# Substitutions in a minibinder against interleukin-12 receptor subunit beta-1

An exposed phenylalanine marks the binding site on the target, a fibronectin type-III domain of human interleukin-12 receptor subunit beta-1. Its ring projects from a strand whose backbone is open to hydrogen bonding with a partner, here a 66-residue minibinder. All structures and binding outcomes below are computed predictions, untested by experiment.

Target sequence: GPRDLRCYRISSDRYECSWQYEGPTAGVSHFLRCCLSSGRCCYFAAGSATRLQFSDQAGVSVLYTVTLWVESWARNQTEKSPEVTLQLYNS

Starting binder: MKFMFIYPSEEKDYNEKEQEEVVKEAIEELKEFLKAFGIKKIEIKSVRKKQKNKILTVAIKAEELN

Backbone model:
């Protein structure tokens, strides 16, 4: 299943979230799920990739605290990574 | 990139007009949320809503435009 989800700044204006996947990779699709404490959640489709890159904008007006994990779908099964917490800013 | 956003409302019995206002709020919240990830242009693919136990849950599927 998905393991070792990490999110970090890779440049002045980009973040990357990456993970490892243990097991057969054929037919596996990954989603990065990002949830606010209010229950608002966004799923980002990664397909077969084990990383997603995001840009941010300078000029922070609101701080978000989000909970992230990877959901990996294969053969009618869903596997979930351990959760991580990240603080994000929007403009 | 493809997204699905889940937006639960505050607790209230929403009439049809109020439900449409919540849907508009959810779309704006999605746009603001995605700015934190540097995603500025999206196409809304579907919007669904369901009220249960005084919670209106809005589900939005969207795609990033290049």

That phenylalanine is target Phe44, and binder Met1, Phe3, Leu34 and Phe37 gather around it. The binder's first strand pairs with the target through backbone hydrogen bonds from Lys2, Met4 and Ile6 to target Ala45, Tyr43 and Cys41, respectively. Its first helix covers target Cys34, Leu36 and Leu88. Each mutant is made from, and compared with, the best design so far, called the working design.

1. The prediction for Asn15Thr is that binding goes down. Binder Asn15 lies in a loop with no lasting target contact, yet the mutant has no reliably placed complex. The contacts do not explain this, although a branched threonine may suit the loop less well. Asn15 stays.

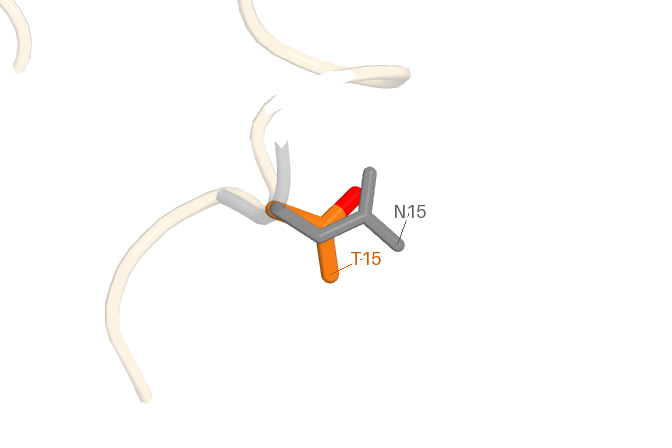
Asn15Thr laid onto the earlier pose, with the old side chain gray and the new one orange; target residues, otherwise blue, are too distant to be drawn. These views use one predicted model apiece and draw its polar contacts as dashes; some don't hold up in repeat predictions, and the text doesn't count them.

2. With Ile6Gly, the binder is predicted to hold the target more loosely. Ile6, in the first strand, makes a backbone hydrogen bond to target Cys41, whereas the mutant's position is uncertain. Glycine can make the same bond, but its flexibility probably destabilizes the strand. Isoleucine is kept.

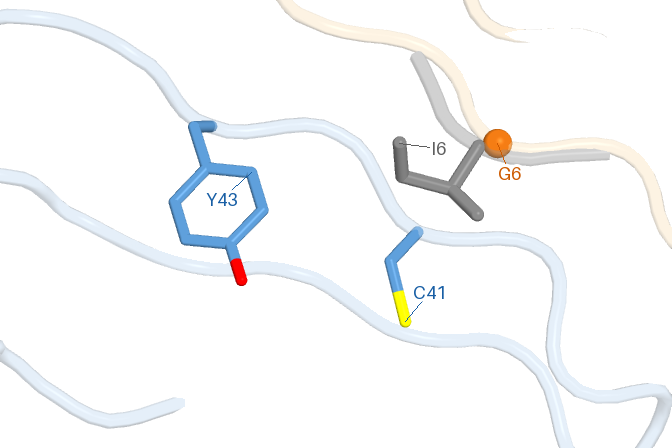
Ile6Gly laid onto the earlier pose, beside target Cys41 and Tyr43.

3. In the model, Tyr14Phe moves binding upward. The substitution removes a hydroxyl from a binder loop, and neither ring touches the target steadily, so the contacts offer no explanation. This mutant becomes the working design.

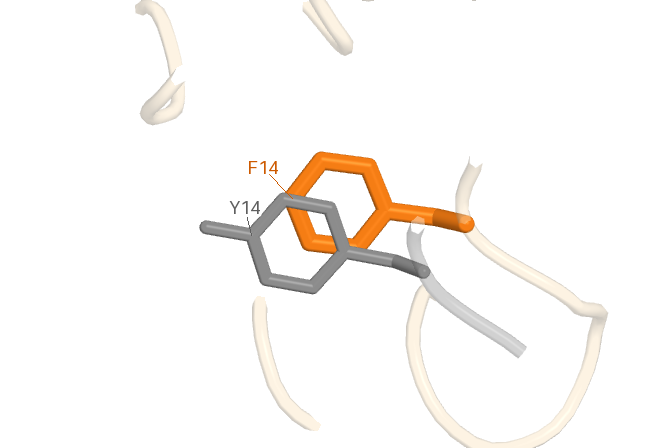
Tyr14Phe, with no target residue near enough to be drawn.

4. Predicted binding after Ile6His and Leu30Met is sharply reduced. In the working design, Ile6 bonds to the backbone of target Cys41 and also rests against Tyr43, while Leu30 in the helix grazes target Cys42. The mutant finds no dependable placement. Polar histidine may suit the strand poorly, or methionine may disturb helix packing; the effects cannot be separated, and both substitutions are dropped.

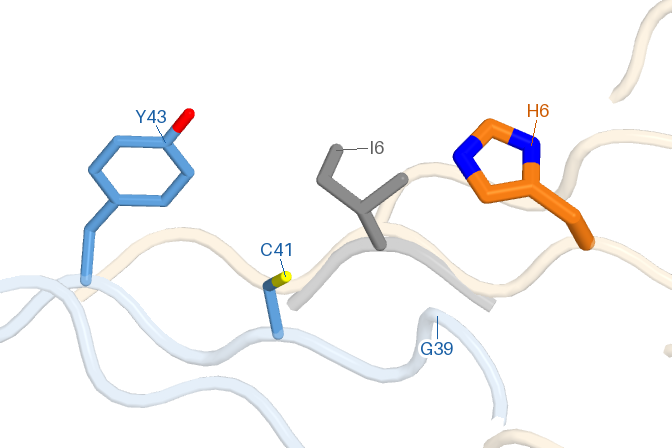
Ile6His laid onto the earlier pose, near target Gly39, Cys41 and Tyr43.

5. Computed binding by the Met1Tyr mutant trails far behind that of the working design. Met1, at the binder's tip, lies against target Phe44 and Phe54, and with tyrosine no convincing complex emerges. A flexible side chain can probably adapt to these rings better than a rigid, bulky one. Met1 remains.

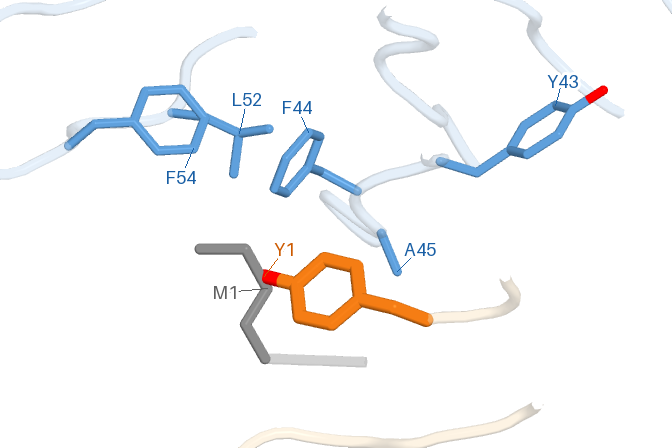
Met1Tyr laid onto the earlier pose, among target Tyr43, Phe44, Ala45, Leu52 and Phe54.

6. The prediction for Leu34Gly is that binding falls steeply. Leu34 reaches from the binder's helix to target Phe44, and the mutant cannot be placed with confidence. Glycine removes the nonpolar side chain and also forms helices poorly, either of which could account for the loss. Leucine is retained.

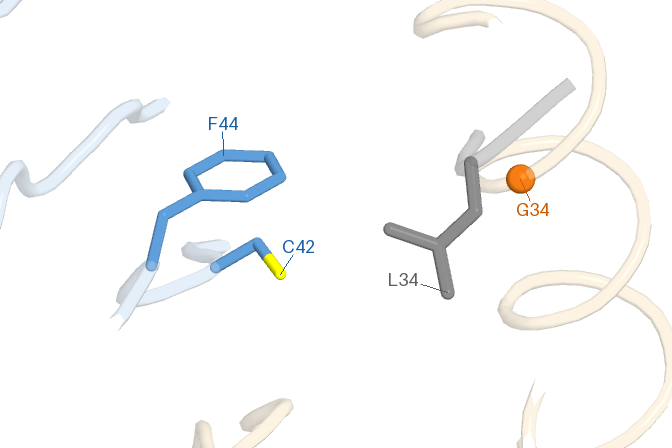
Leu34Gly laid onto the earlier pose, facing target Cys42 and Phe44.

7. With Phe5Leu, the binder is expected to bind far more loosely. Phe5 in the first strand covers target Arg40, Cys41 and Cys42; with leucine, the binding arrangement is unresolved. Both residues are hydrophobic, which suggests that the broad, flat ring is what suits this stretch. Phe5 stays.

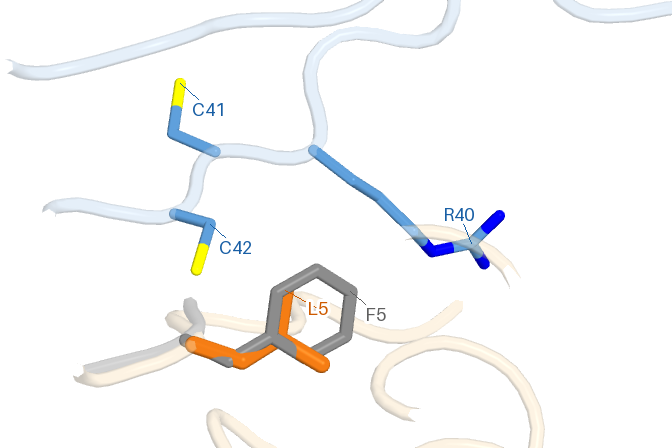
Phe5Leu beside target Arg40, Cys41 and Cys42.

8. In the model, Lys2Ser together with Phe5Leu moves binding far downward. Binder Lys2 makes a backbone hydrogen bond to target Ala45, and Phe5 lies over target Arg40 to Cys42, but the mutant has no trustworthy placement. Phe5Leu alone already causes a large loss. Serine does not rescue it, and its own effect is unknown. Neither is kept.

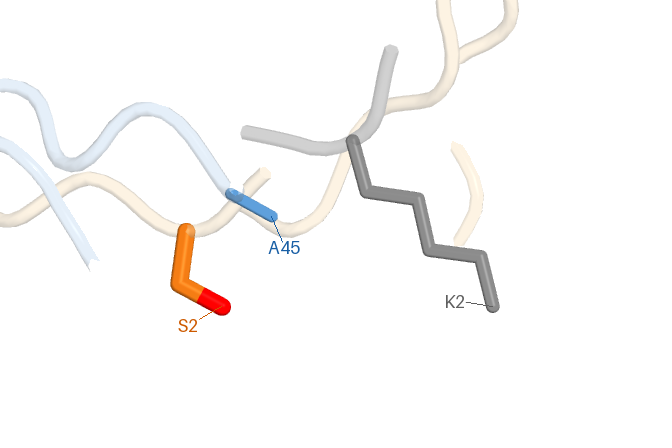
Lys2Ser laid onto the earlier pose, next to target Ala45.

9. Predicted binding after Leu34Tyr is greatly reduced. Where binder Leu34 meets target Phe44, tyrosine leaves the complex ill defined. Since glycine also fares badly here, the position appears to need a medium-sized nonpolar residue that favors a helix. The working design is unchanged.

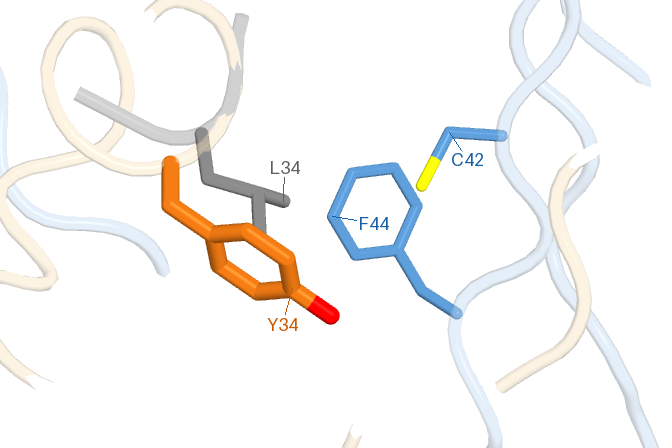
Leu34Tyr laid onto the earlier pose, facing target Cys42 and Phe44.

10. Modelled binding by the Phe3Trp mutant falls far short of that of the working design. Phe3, in the first strand, sits against target Phe44, and the mutant settles into no clear position. Tryptophan is still aromatic, but its double ring may be too large for this crowded spot. Phe3 is retained.

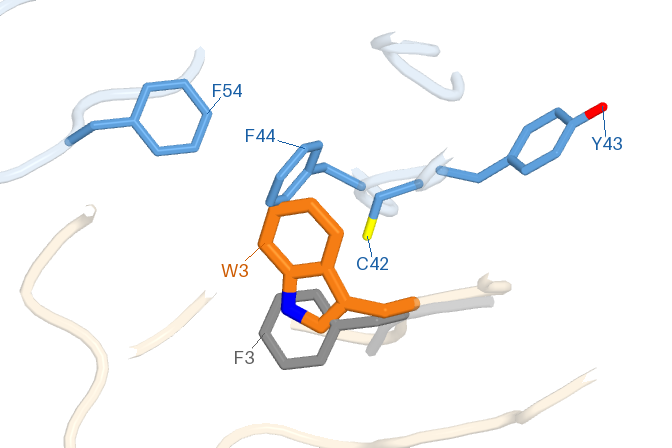
Phe3Trp laid onto the earlier pose, among target Cys42, Tyr43, Phe44 and Phe54.

11. The prediction for Lys12Gly is that binding drops sharply. Binder Lys12 is a loop residue without persistent target contact, so the contacts do not explain why the mutant lacks a reliable placement. Glycine may loosen the loop and with it the fold. Lysine stays.

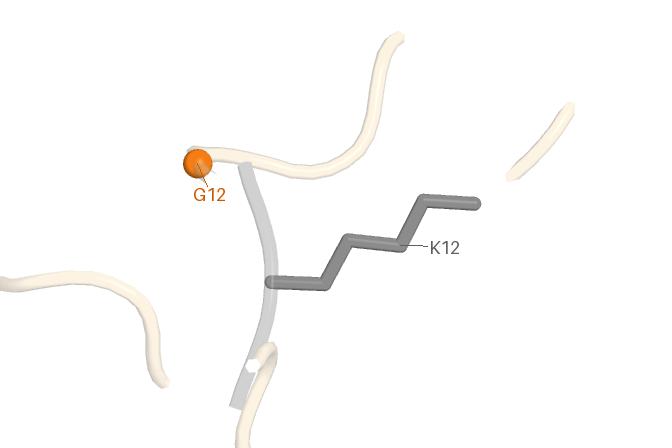
Lys12Gly laid onto the earlier pose, with no target residue near enough to be drawn.

12. With Lys35Asn and Lys40His, the binder is predicted to hold the target much more loosely. Lys35 in the helix brushes target Gln57, and Lys40 in the following loop leans on it; the mutant's contacts cannot be assigned. Shorter reach, lost positive charge or asparagine's weak helix preference could each contribute. Neither substitution is tested alone, and both are discarded.

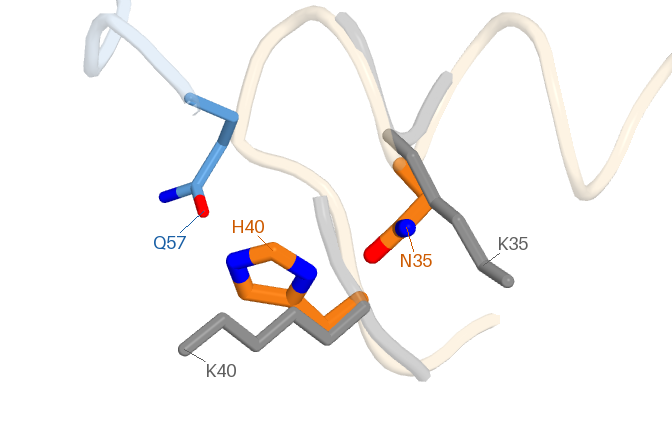
Lys35Asn and Lys40His laid onto the earlier pose, near target Gln57.

13. In the model, Glu29Gln with Phe33Tyr moves binding steeply downward. Both lie in the binder's helix, where Glu29 forms a salt bridge with target Arg40 and Phe33 covers target Cys34, Leu36 and Cys42. No credible complex results. Glutamine removes the charge needed for the bridge, and tyrosine adds a hydroxyl that needs a partner, but this mutant alone cannot tell us which matters. The pair is set aside.

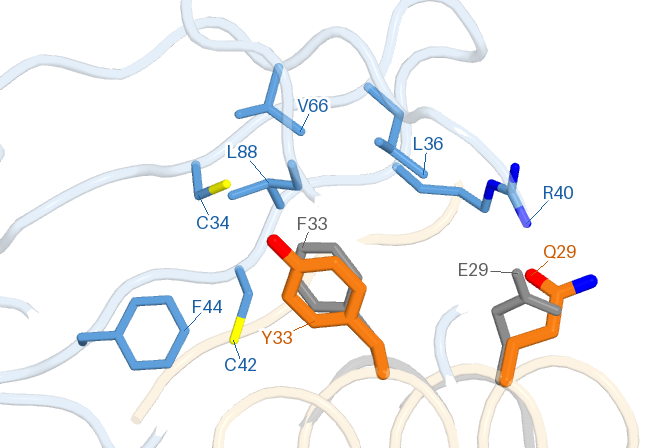
Glu29Gln and Phe33Tyr laid onto the earlier pose, with target Cys34, Leu36, Arg40, Cys42 and Phe44 among the residues drawn.

14. Predicted binding after Tyr7Glu and Phe33Tyr is greatly improved. In the first strand, Tyr7 rests on target Arg40, whereas Glu7 has no steady contact. In the helix, Phe33 covers target Cys34, Leu36 and Cys42; Tyr33 hydrogen-bonds to the Cys34 backbone and packs against Leu36, Arg40, Cys41, Cys42 and Phe44. Tyrosine plausibly suits this site because it keeps the ring while its hydroxyl finds a partner.

The surrounding interface shifts too. Binder Met1 gains contact with target Leu52, Met4 reaches target Phe31, and Ala36 forms a backbone hydrogen bond with target Gln57. Binder Phe5 and Pro8 lose touch with target Arg40 and Gly39, respectively, and Ile6 gives up its bond to target Cys41. Because Phe33Tyr also occurs in the preceding mutant, the accompanying substitution evidently matters, and tyrosine cannot take sole credit. Both substitutions enter the working design.

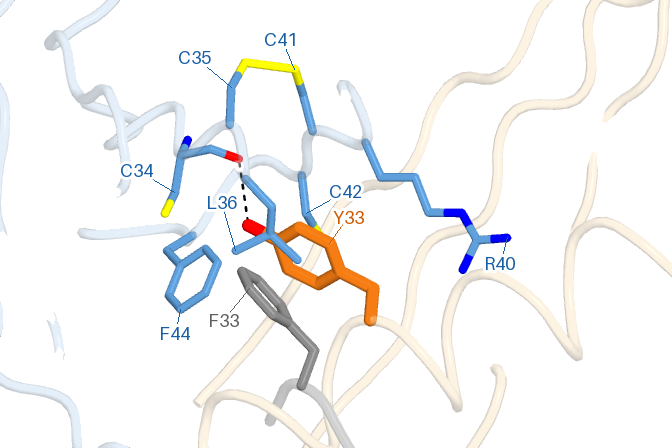
Phe33Tyr among target Cys34, Cys35, Leu36, Arg40, Cys41, Cys42 and Phe44.

15. Computed binding by the Phe37His mutant lags far behind that of the working design. Phe37, at the end of the binder's helix, nestles among target Cys34, Leu36, Phe44, Phe54 and Leu88. With histidine, the docking is uncertain, probably because a smaller, polar ring matches this hydrophobic patch poorly. Phe37 remains.

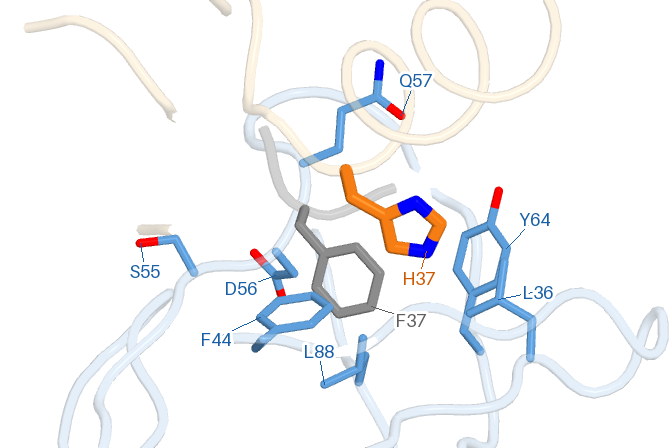
Phe37His laid onto the earlier pose, near target Leu36, Phe44, Ser55, Asp56, Gln57, Tyr64 and Leu88.

16. The prediction for Ala59Val is that binding goes up. This position lies in the binder's third strand, where neither residue has a steady target contact to explain the gain. Valine favors strands and may firm up the fold. It is carried forward.

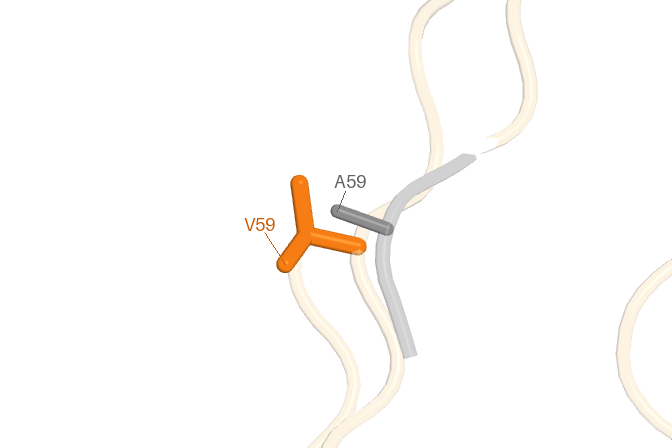
Ala59Val, with no target residue near enough to be drawn.

The best design overall combines Tyr7Glu, Tyr14Phe, Phe33Tyr and Ala59Val. It is predicted to bind far better than the starting binder, and its interface is modelled with confidence.

Final binder: MKFMFIEPSEEKDFNEKEQEEVVKEAIEELKEYLKAFGIKKIEIKSVRKKQKNKILTVVIKAEELN

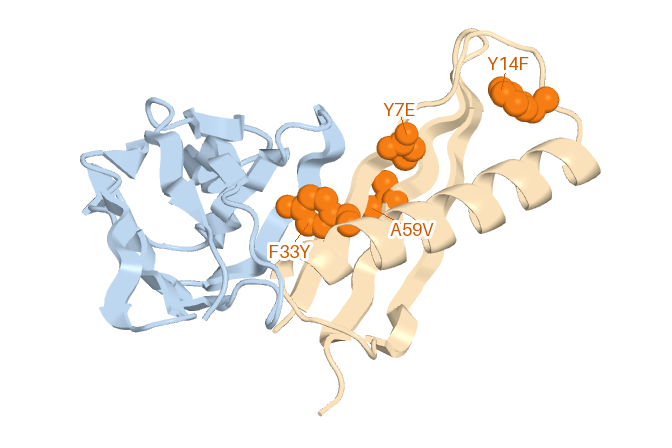
The final complex, with the target pale blue, the binder pale orange and the side chains that differ from the start as orange spheres.

Against this target, the predictions favor a paired strand and a helix that together surround target Phe44 with hydrophobic side chains. Binder positions 2 and 4 supply backbone hydrogen bonds to target Ala45 and Tyr43. Around them, the favored residues are a flexible methionine at 1, phenylalanines at 3 and 5, and a strand-forming isoleucine at 6. Met4, never varied, lies against target Phe31, Tyr43 and Trp73.

On the binder's helix, the predictions favor a nonpolar ring at 37 and a tyrosine at 33 that bonds to the target backbone, the latter supported only in company with Glu7. Ala36 adds a backbone bond to target Gln57. Leucine is preferred at 34 over glycine or tyrosine, although it is not among the final interface contacts.

The predictions disfavor larger side chains at binder positions 1 and 3, a smaller one at 5, a polar one at 37, and glycine wherever it is tried. They also favor Phe14 and Val59 and the retention of Lys12 and Asn15, so residues outside the interface deserve attention as well.